Designing a minibinder for an Hpt domain-containing protein

The target is an Hpt domain-containing protein from a Bacteroidota bacterium.

Target sequence: MHTNLDYLRKVTESNEDMMKELIVIFKDQSLQLMDQLTGALQNKDWKAIAQLAHKAKSNVAVMGMQEMADELKKLELWAREQKNTEEYGKIIEKYKLVTQEALNELKEYLI

Starting binder sequence: SEALALIQFLINVMGPEAGEDARRAERLLERIEAGELSRELIEELRRAVERGYRRALAALRRSGAPRSKIERLRRLAEVALREIERLAQ

In silico complex, binder last:
Amino acid sequence: MHTNLDYLRKVTESNEDMMKELIVIFKDQSLQLMDQLTGALQNKDWKAIAQLAHKAKSNVAVMGMQEMADELKKLELWAREQKNTEEYGKIIEKYKLVTQEALNELKEYLI
Amino acid sequence: SEALALIQFLINVMGPEAGEDARRAERLLERIEAGELSRELIEELRRAVERGYRRALAALRRSGAPRSKIERLRRLAEVALREIERLAQ
Repeated sequence: MHTNLDYLRKVTESNEDMMKELIVIFKDQSLQLMDQLTGALQNKDWKAIAQLAHKAKSNVAVMGMQEMADELKKLELWAREQKNTEEYGKIIEKYKLVTQEALNELKEYLI
Repeated sequence: SEALALIQFLINVMGPEAGEDARRAERLLERIEAGELSRELIEELRRAVERGYRRALAALRRSGAPRSKIERLRRLAEVALREIERLAQ
């Protein structure tokens, strides 16, 4: 199980409408970020990868996905320095897979 | 920290109409993430986030967005501002 909603429940005071809204936003942002990261990798746009990884990191962290957030932080820092570029594809594919699994965990909030 | 992640997440939600205020909020948040934590910096972050949300809300109203969509964005702004205030504690 990738998600942990304890923090999100605390800040929303378990308000179900707010929980749904934030999770819908997480879904929409995640789908957009997955596409943008794929395109940035294909174009070898390392600056874009750093910026996108930063956004993806905050997105998954809010859903309690700390292991994925740590991977995205690593990607962000590497991309800022253009280091270890051969590893970016693996992290991006892991992000896509883990996020798809997280969205399945959250489907009761997504209708 | 979870609070900083939520604040960044909610900055991302403002959308394009928040423009320069969103970028300023991101820069200020980066300084806080790097360990620069002062009442002045937190207040600058709060003001930038508040202005960014005000611009985003105004844009929604101008576009004729449903009241429910406007109210949702207003509630997200309140969450962001509360989390920023907690940093000052």

All structures and changes in binding described here come from prediction, not measurement.

1. What happens when the starting binder takes A3V and V13K in helix 1 and L76G in helix 4? Predicted affinity decreases sharply, and the start remains the running best. Binder L76 lay against target L22, whereas glycine makes no lasting contact. The binder's V3 still only grazes target Y7, and its K13 still meets target I25. Losing a hydrophobic side chain and putting flexible glycine in a helix could both hurt, though neither effect is isolated.

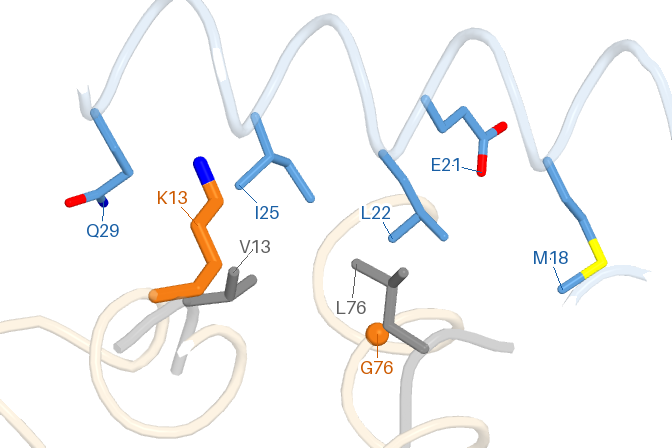
V13K and L76G near target M18, E21, L22 and I25, with old side chains in gray, new ones in orange and target residues in blue. In every panel, a dashed line is a polar contact in that particular model; the description keeps to bonds found in a majority of the models.

2. How does the binder fare with R72Y, R75E and V79S, all in helix 4? The combination is computed to be unfavorable and is dropped. Binder Y72 rests against target E21 and I25 but cannot form arginine's salt bridge to E21. Binder E75 still touches target M18, and S79 hydrogen-bonds to the backbone of target V11. Removing positive charge beside an acidic patch may contribute to the loss.

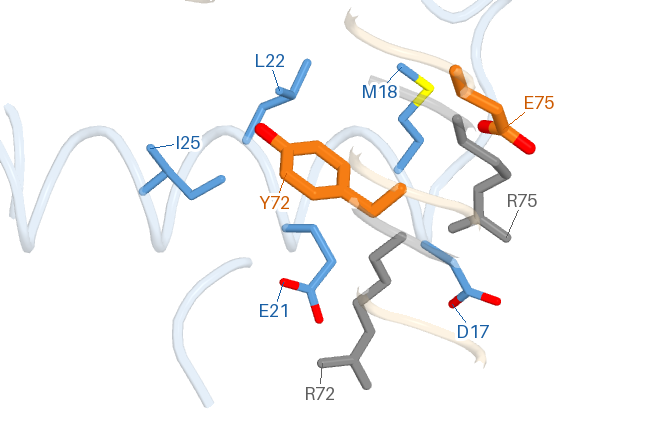
R72Y and R75E with target D17, M18, E21, L22 and I25.

3. What do A5Y and L6W in helix 1 do alongside V79Q in helix 4? The predicted effect is negative, so the start stays. Binder Y5 lies against target K57, S58 and A61. Binder W6 keeps leucine's partners, target Y7, V11 and V62, and adds L22, while Q79 reaches target M18 and the V11 backbone. The contacts grow, so they do not explain the result.

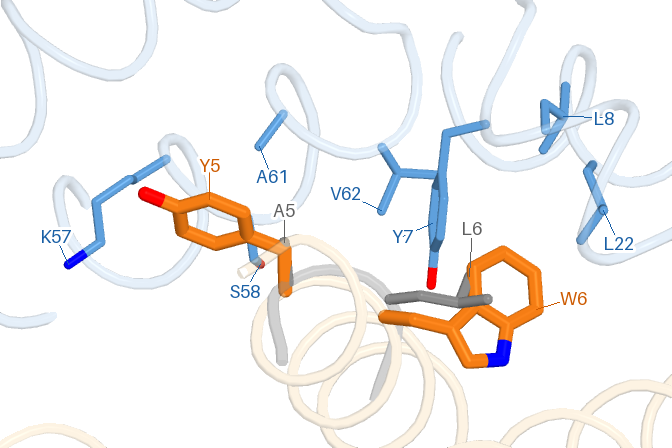
L6W and A5Y among target Y7, L22, K57, S58, A61 and V62.

4. What follows from E30A in helix 2, with L76A and E83D in helix 4? Predicted affinity decreases, and the variant is set aside. The binder loses the salt bridge from E30 to target R80, the contact of L76 with target L22, and the hydrogen bond from E83 to target Y7. The shorter side chains probably fall short of their partners, but their separate costs are unknown.

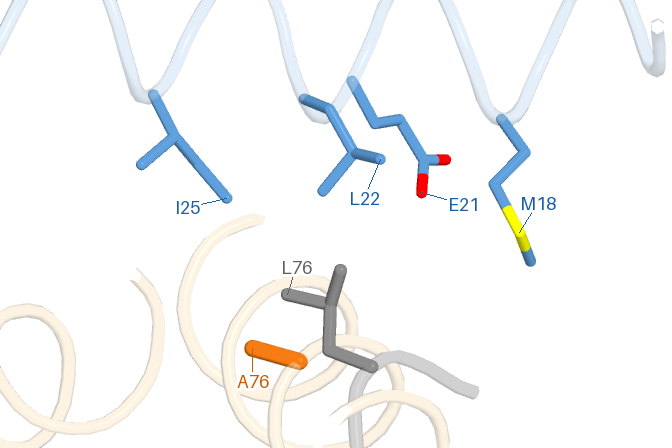
L76A beside target M18, E21, L22 and I25.

5. What does E83Q do alone in helix 4? Predicted affinity is essentially unchanged, and the running best stands. Binder Q83 gives up the hydrogen bond to target Y7 and leans on target V11. Meanwhile, the backbone of binder A3 bonds to Y7, and binder R75 pairs with target E21. These gains may compensate, or the original bond may be worth little.

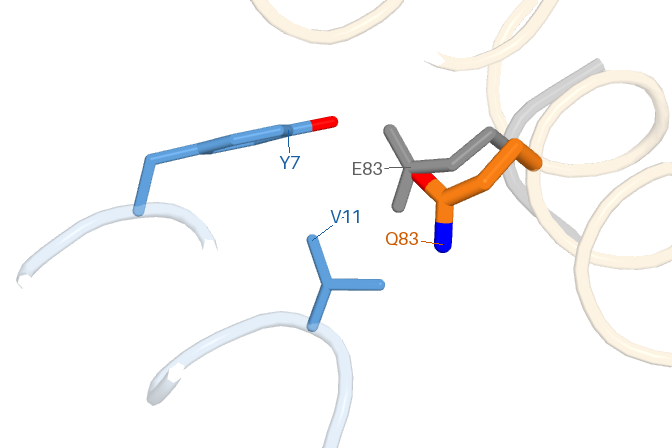
E83Q with target Y7 and V11.

6. How does N12S in helix 1 affect the binder? The predicted effect is neutral, and the substitution is not kept. Binder N12 only brushed target Q29, K55 and S58, whereas serine hydrogen-bonds to Q29. A surface hydrogen bond often just replaces one to water, which could explain the even result.

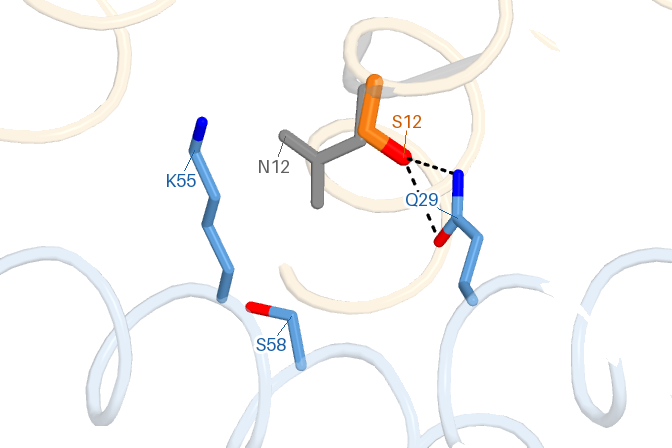
N12S near target Q29, K55 and S58.

7. And N12L, at the same position? This substitution is computed to be unfavorable, so asparagine stays. Binder L12 settles against target K55 but has no side-chain hydrogen-bonding group. The neighboring target Q29, K55 and S58 are all polar and probably suit a small polar residue better.

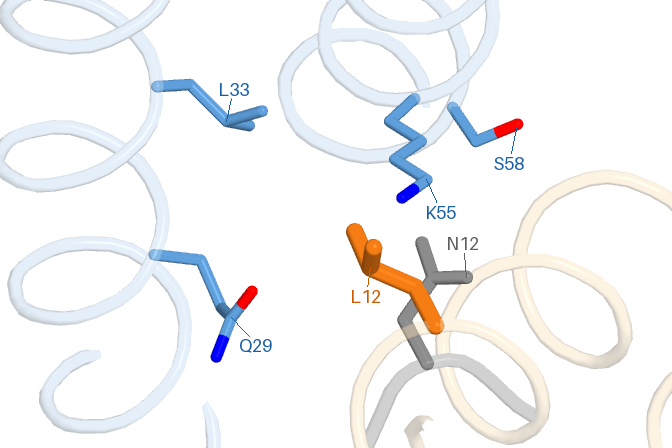
N12L with target Q29, L33, K55 and S58.

8. What comes of E33D in helix 2? Predicted affinity holds about level, and the start is retained. Binder E33 scarcely reached target H54, and the shorter aspartate has no persistent partner. Such a marginal contact apparently contributes little.

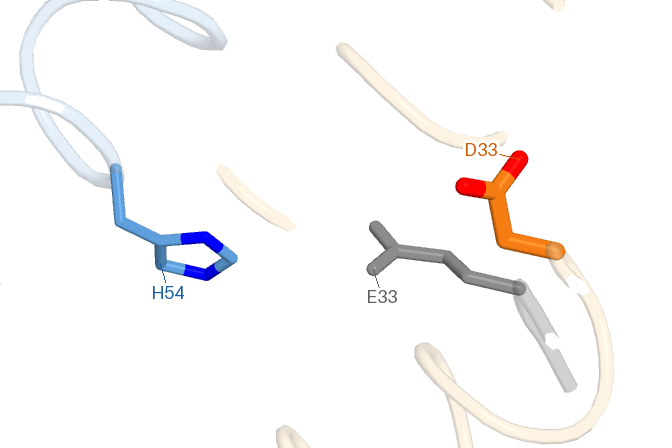
E33D near target H54.

9. What if Q8L in helix 1 joins L76M and E83F in helix 4? The predicted effect is negative, and none is carried forward. Binder L8 still sits against target H54 and S58 but loses glutamine's hydrogen bond to H54. Binder M76 touches target I25 as well as L22, and F83 trades its bond to target Y7 for contact with V11. The added nonpolar contact may not repay the lost polar interactions.

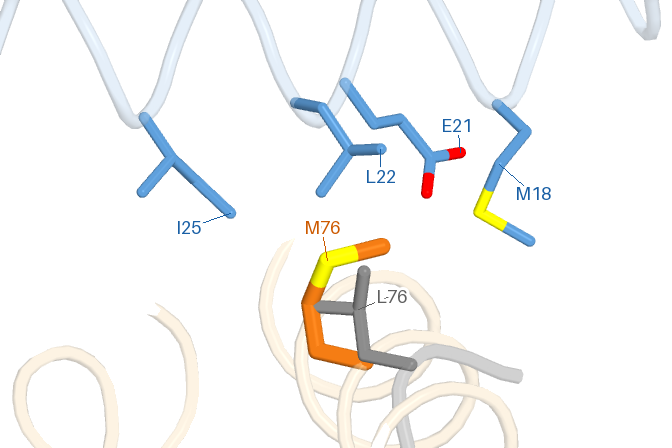
L76M among target M18, E21, L22 and I25.

10. Where do V13L in helix 1 and L76W and R86N in helix 4 lead? Predicted affinity decreases, leaving the start in place. Binder L13 meets target I25 as valine did. Binder W76 spreads over target M18 and L22 and hydrogen-bonds to E21, while R86N removes a positive charge close to target K10. These changes look helpful or harmless, so the contacts leave the loss unexplained.

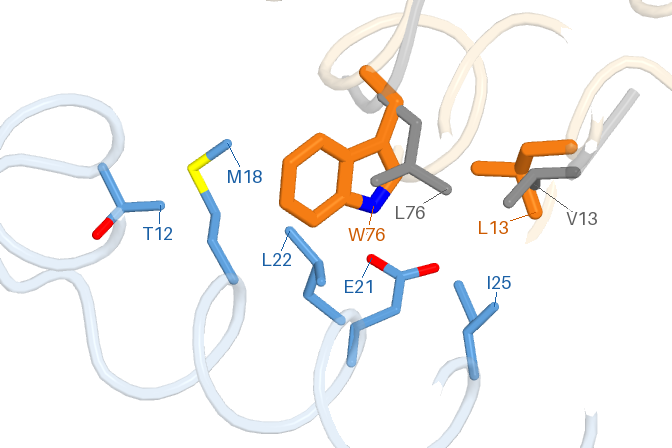
L76W and V13L with target M18, E21, L22 and I25.

11. How does E83W perform by itself in helix 4? It is computed to be unfavorable and is discarded. Binder W83 loses the hydrogen bond to target Y7 and rests on target V11. Glutamine made the same exchange without penalty, so the likelier problem is tryptophan's bulk or reduced polarity.

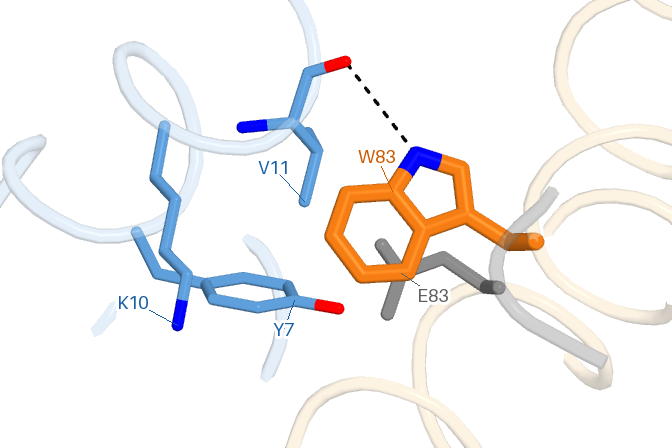
E83W beside target Y7, K10 and V11.

12. What results from L6D in helix 1, with R75T and V79R in helix 4? The predicted effect is strongly negative, and the start remains the running best. Binder L6 had nestled among target Y7, V11 and V62, with binder R75 and V79 near target M18. The variant cannot be placed reliably on the target, so its contacts are unknown. Burying charges against this hydrophobic surface is a plausible cause.

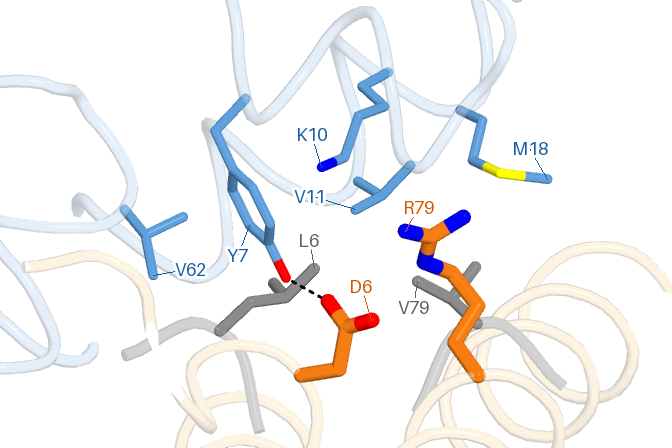
L6D and V79R with target Y7, K10, V11, M18 and V62.

13. What about E2R and F9A in helix 1, plus L60A in helix 3? Predicted affinity decreases, and the variant is not adopted. Binder F9 filled a site formed by target L22, I25, F26, N59 and V62, whereas alanine merely skims Q29. Binder Q8 also loses its bond to target H54. Binder R2 stays against target Y7 and adds a backbone hydrogen bond, and position 60 has no steady target contact in either form. The emptied aromatic site is the leading suspect, though it is not tested alone.

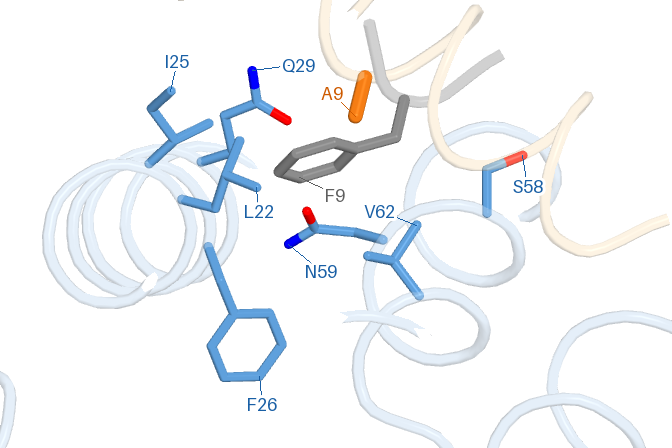
F9A among target L22, I25, F26, N59 and V62.

14. What does N12T do in helix 1? It is computed to be neutral, so the running best is unchanged. Binder T12 makes only glancing contact with target Q29. Together with serine and leucine, this suggests that staying small and polar matters more here than any particular bond.

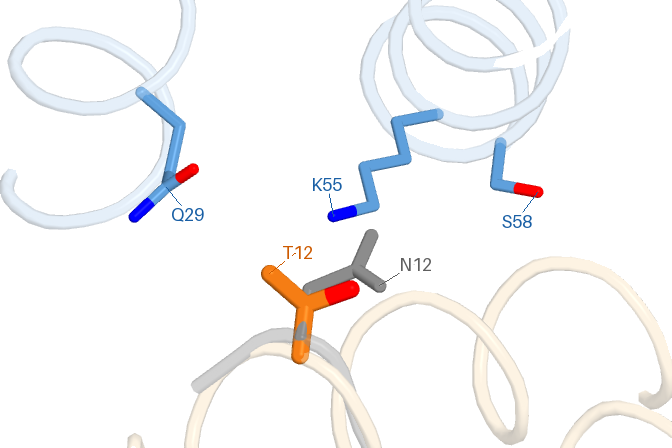
N12T near target Q29, K55 and S58.

15. How does the binder respond to L6Y in helix 1? Predicted affinity increases, and this variant becomes the running best. Binder Y6 keeps leucine's contacts with target Y7 and V62 but not V11. Binder N12 now meets target K55 and hydrogen-bonds to S58, and contact with target I25 passes from binder V13 to R72. The ring may seat the helix better, but similar shifts accompanied the unfavorable L6W combination, so the cause is uncertain.

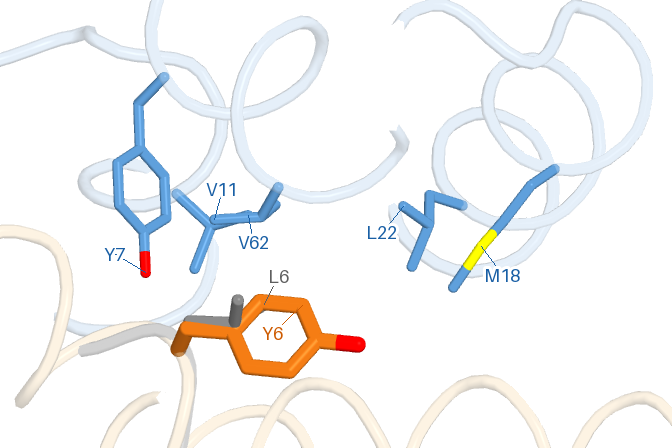
L6Y with target Y7, V11, M18, L22 and V62.

16. What happens when this running best takes E2R and Y6L in helix 1 and E44R in helix 3? The predicted effect is positive, and all are carried forward. The restored binder L6 regains target V11, R2 lies against target Y7 as glutamate did, and position 44 still has no lasting target contact. Binder A3 gains a backbone bond to Y7, A5 meets target S58, and F9 shifts from target L22 toward F26. Since leucine was there at the start, the arginines together account for the advance over that design, perhaps through charge, but their shares are unknown.

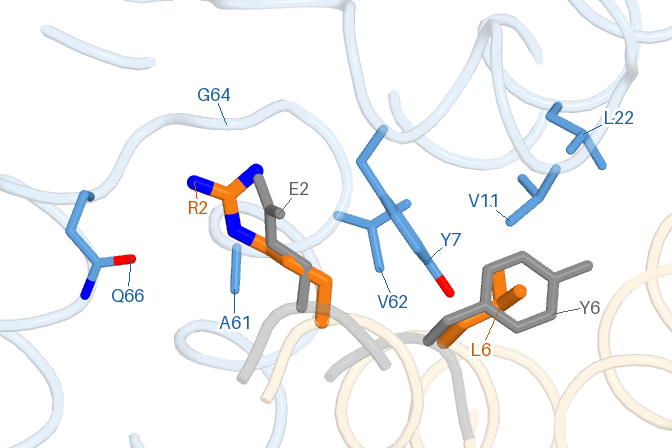
Y6L and E2R with target Y7, V11, A61, V62 and Q66.

17. What does V79S in helix 4 do to the new running best? Predicted affinity decreases steeply, and valine is kept. In this design, binder V79 fits against target V11 and M18, which serine hardly reaches. A small polar side chain probably leaves this hydrophobic patch poorly covered, consistent with the earlier losses in combinations carrying serine, glutamine or arginine here.

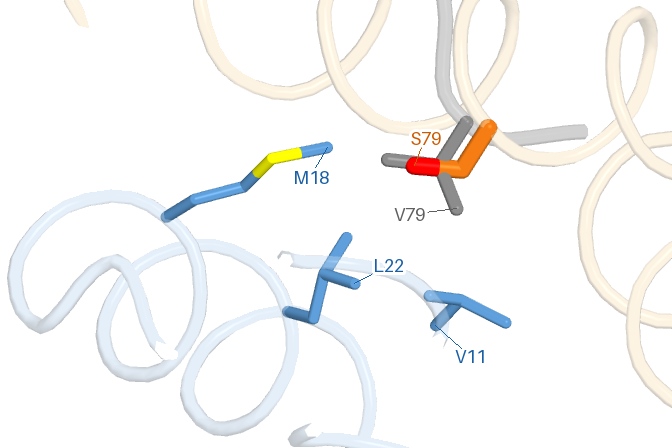
V79S beside target V11, M18 and L22.

The best design overall is variant 16, which differs from the start only by E2R and E44R and is predicted to bind far better.

Final binder sequence: SRALALIQFLINVMGPEAGEDARRAERLLERIEAGELSRELIERLRRAVERGYRRALAALRRSGAPRSKIERLRRLAEVALREIERLAQ

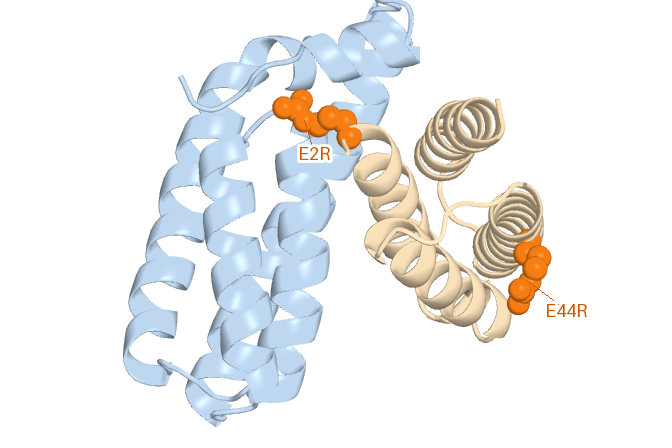
The final complex, with the target in pale blue, the binder in pale orange and the side chains that differ from the start as orange spheres.

The predictions favor a hydrophobic center built from binder helices 1 and 4. It has leucine or tyrosine at position 6 against target Y7 and V62, F9 against target I25, F26 and V62, L76 against target L22 and I25, and V79 against target V11 and M18. Single substitutions support the choices at 6 and 79, while the case for F9 and L76 rests on combinations.

Around that center, the predictions favor polar partners: binder Q8 for target H54, E30 for target R80, and R72 for target E21, though none is tested alone. Binder position 12 suits asparagine, serine or threonine, position 83 suits glutamate or glutamine, and arginines at 2 and 44 are favorable as a pair. The changes to avoid are serine at 79, leucine at 12 and tryptophan at 83, and probably also charges in the hydrophobic center or shrinking F9 or L76.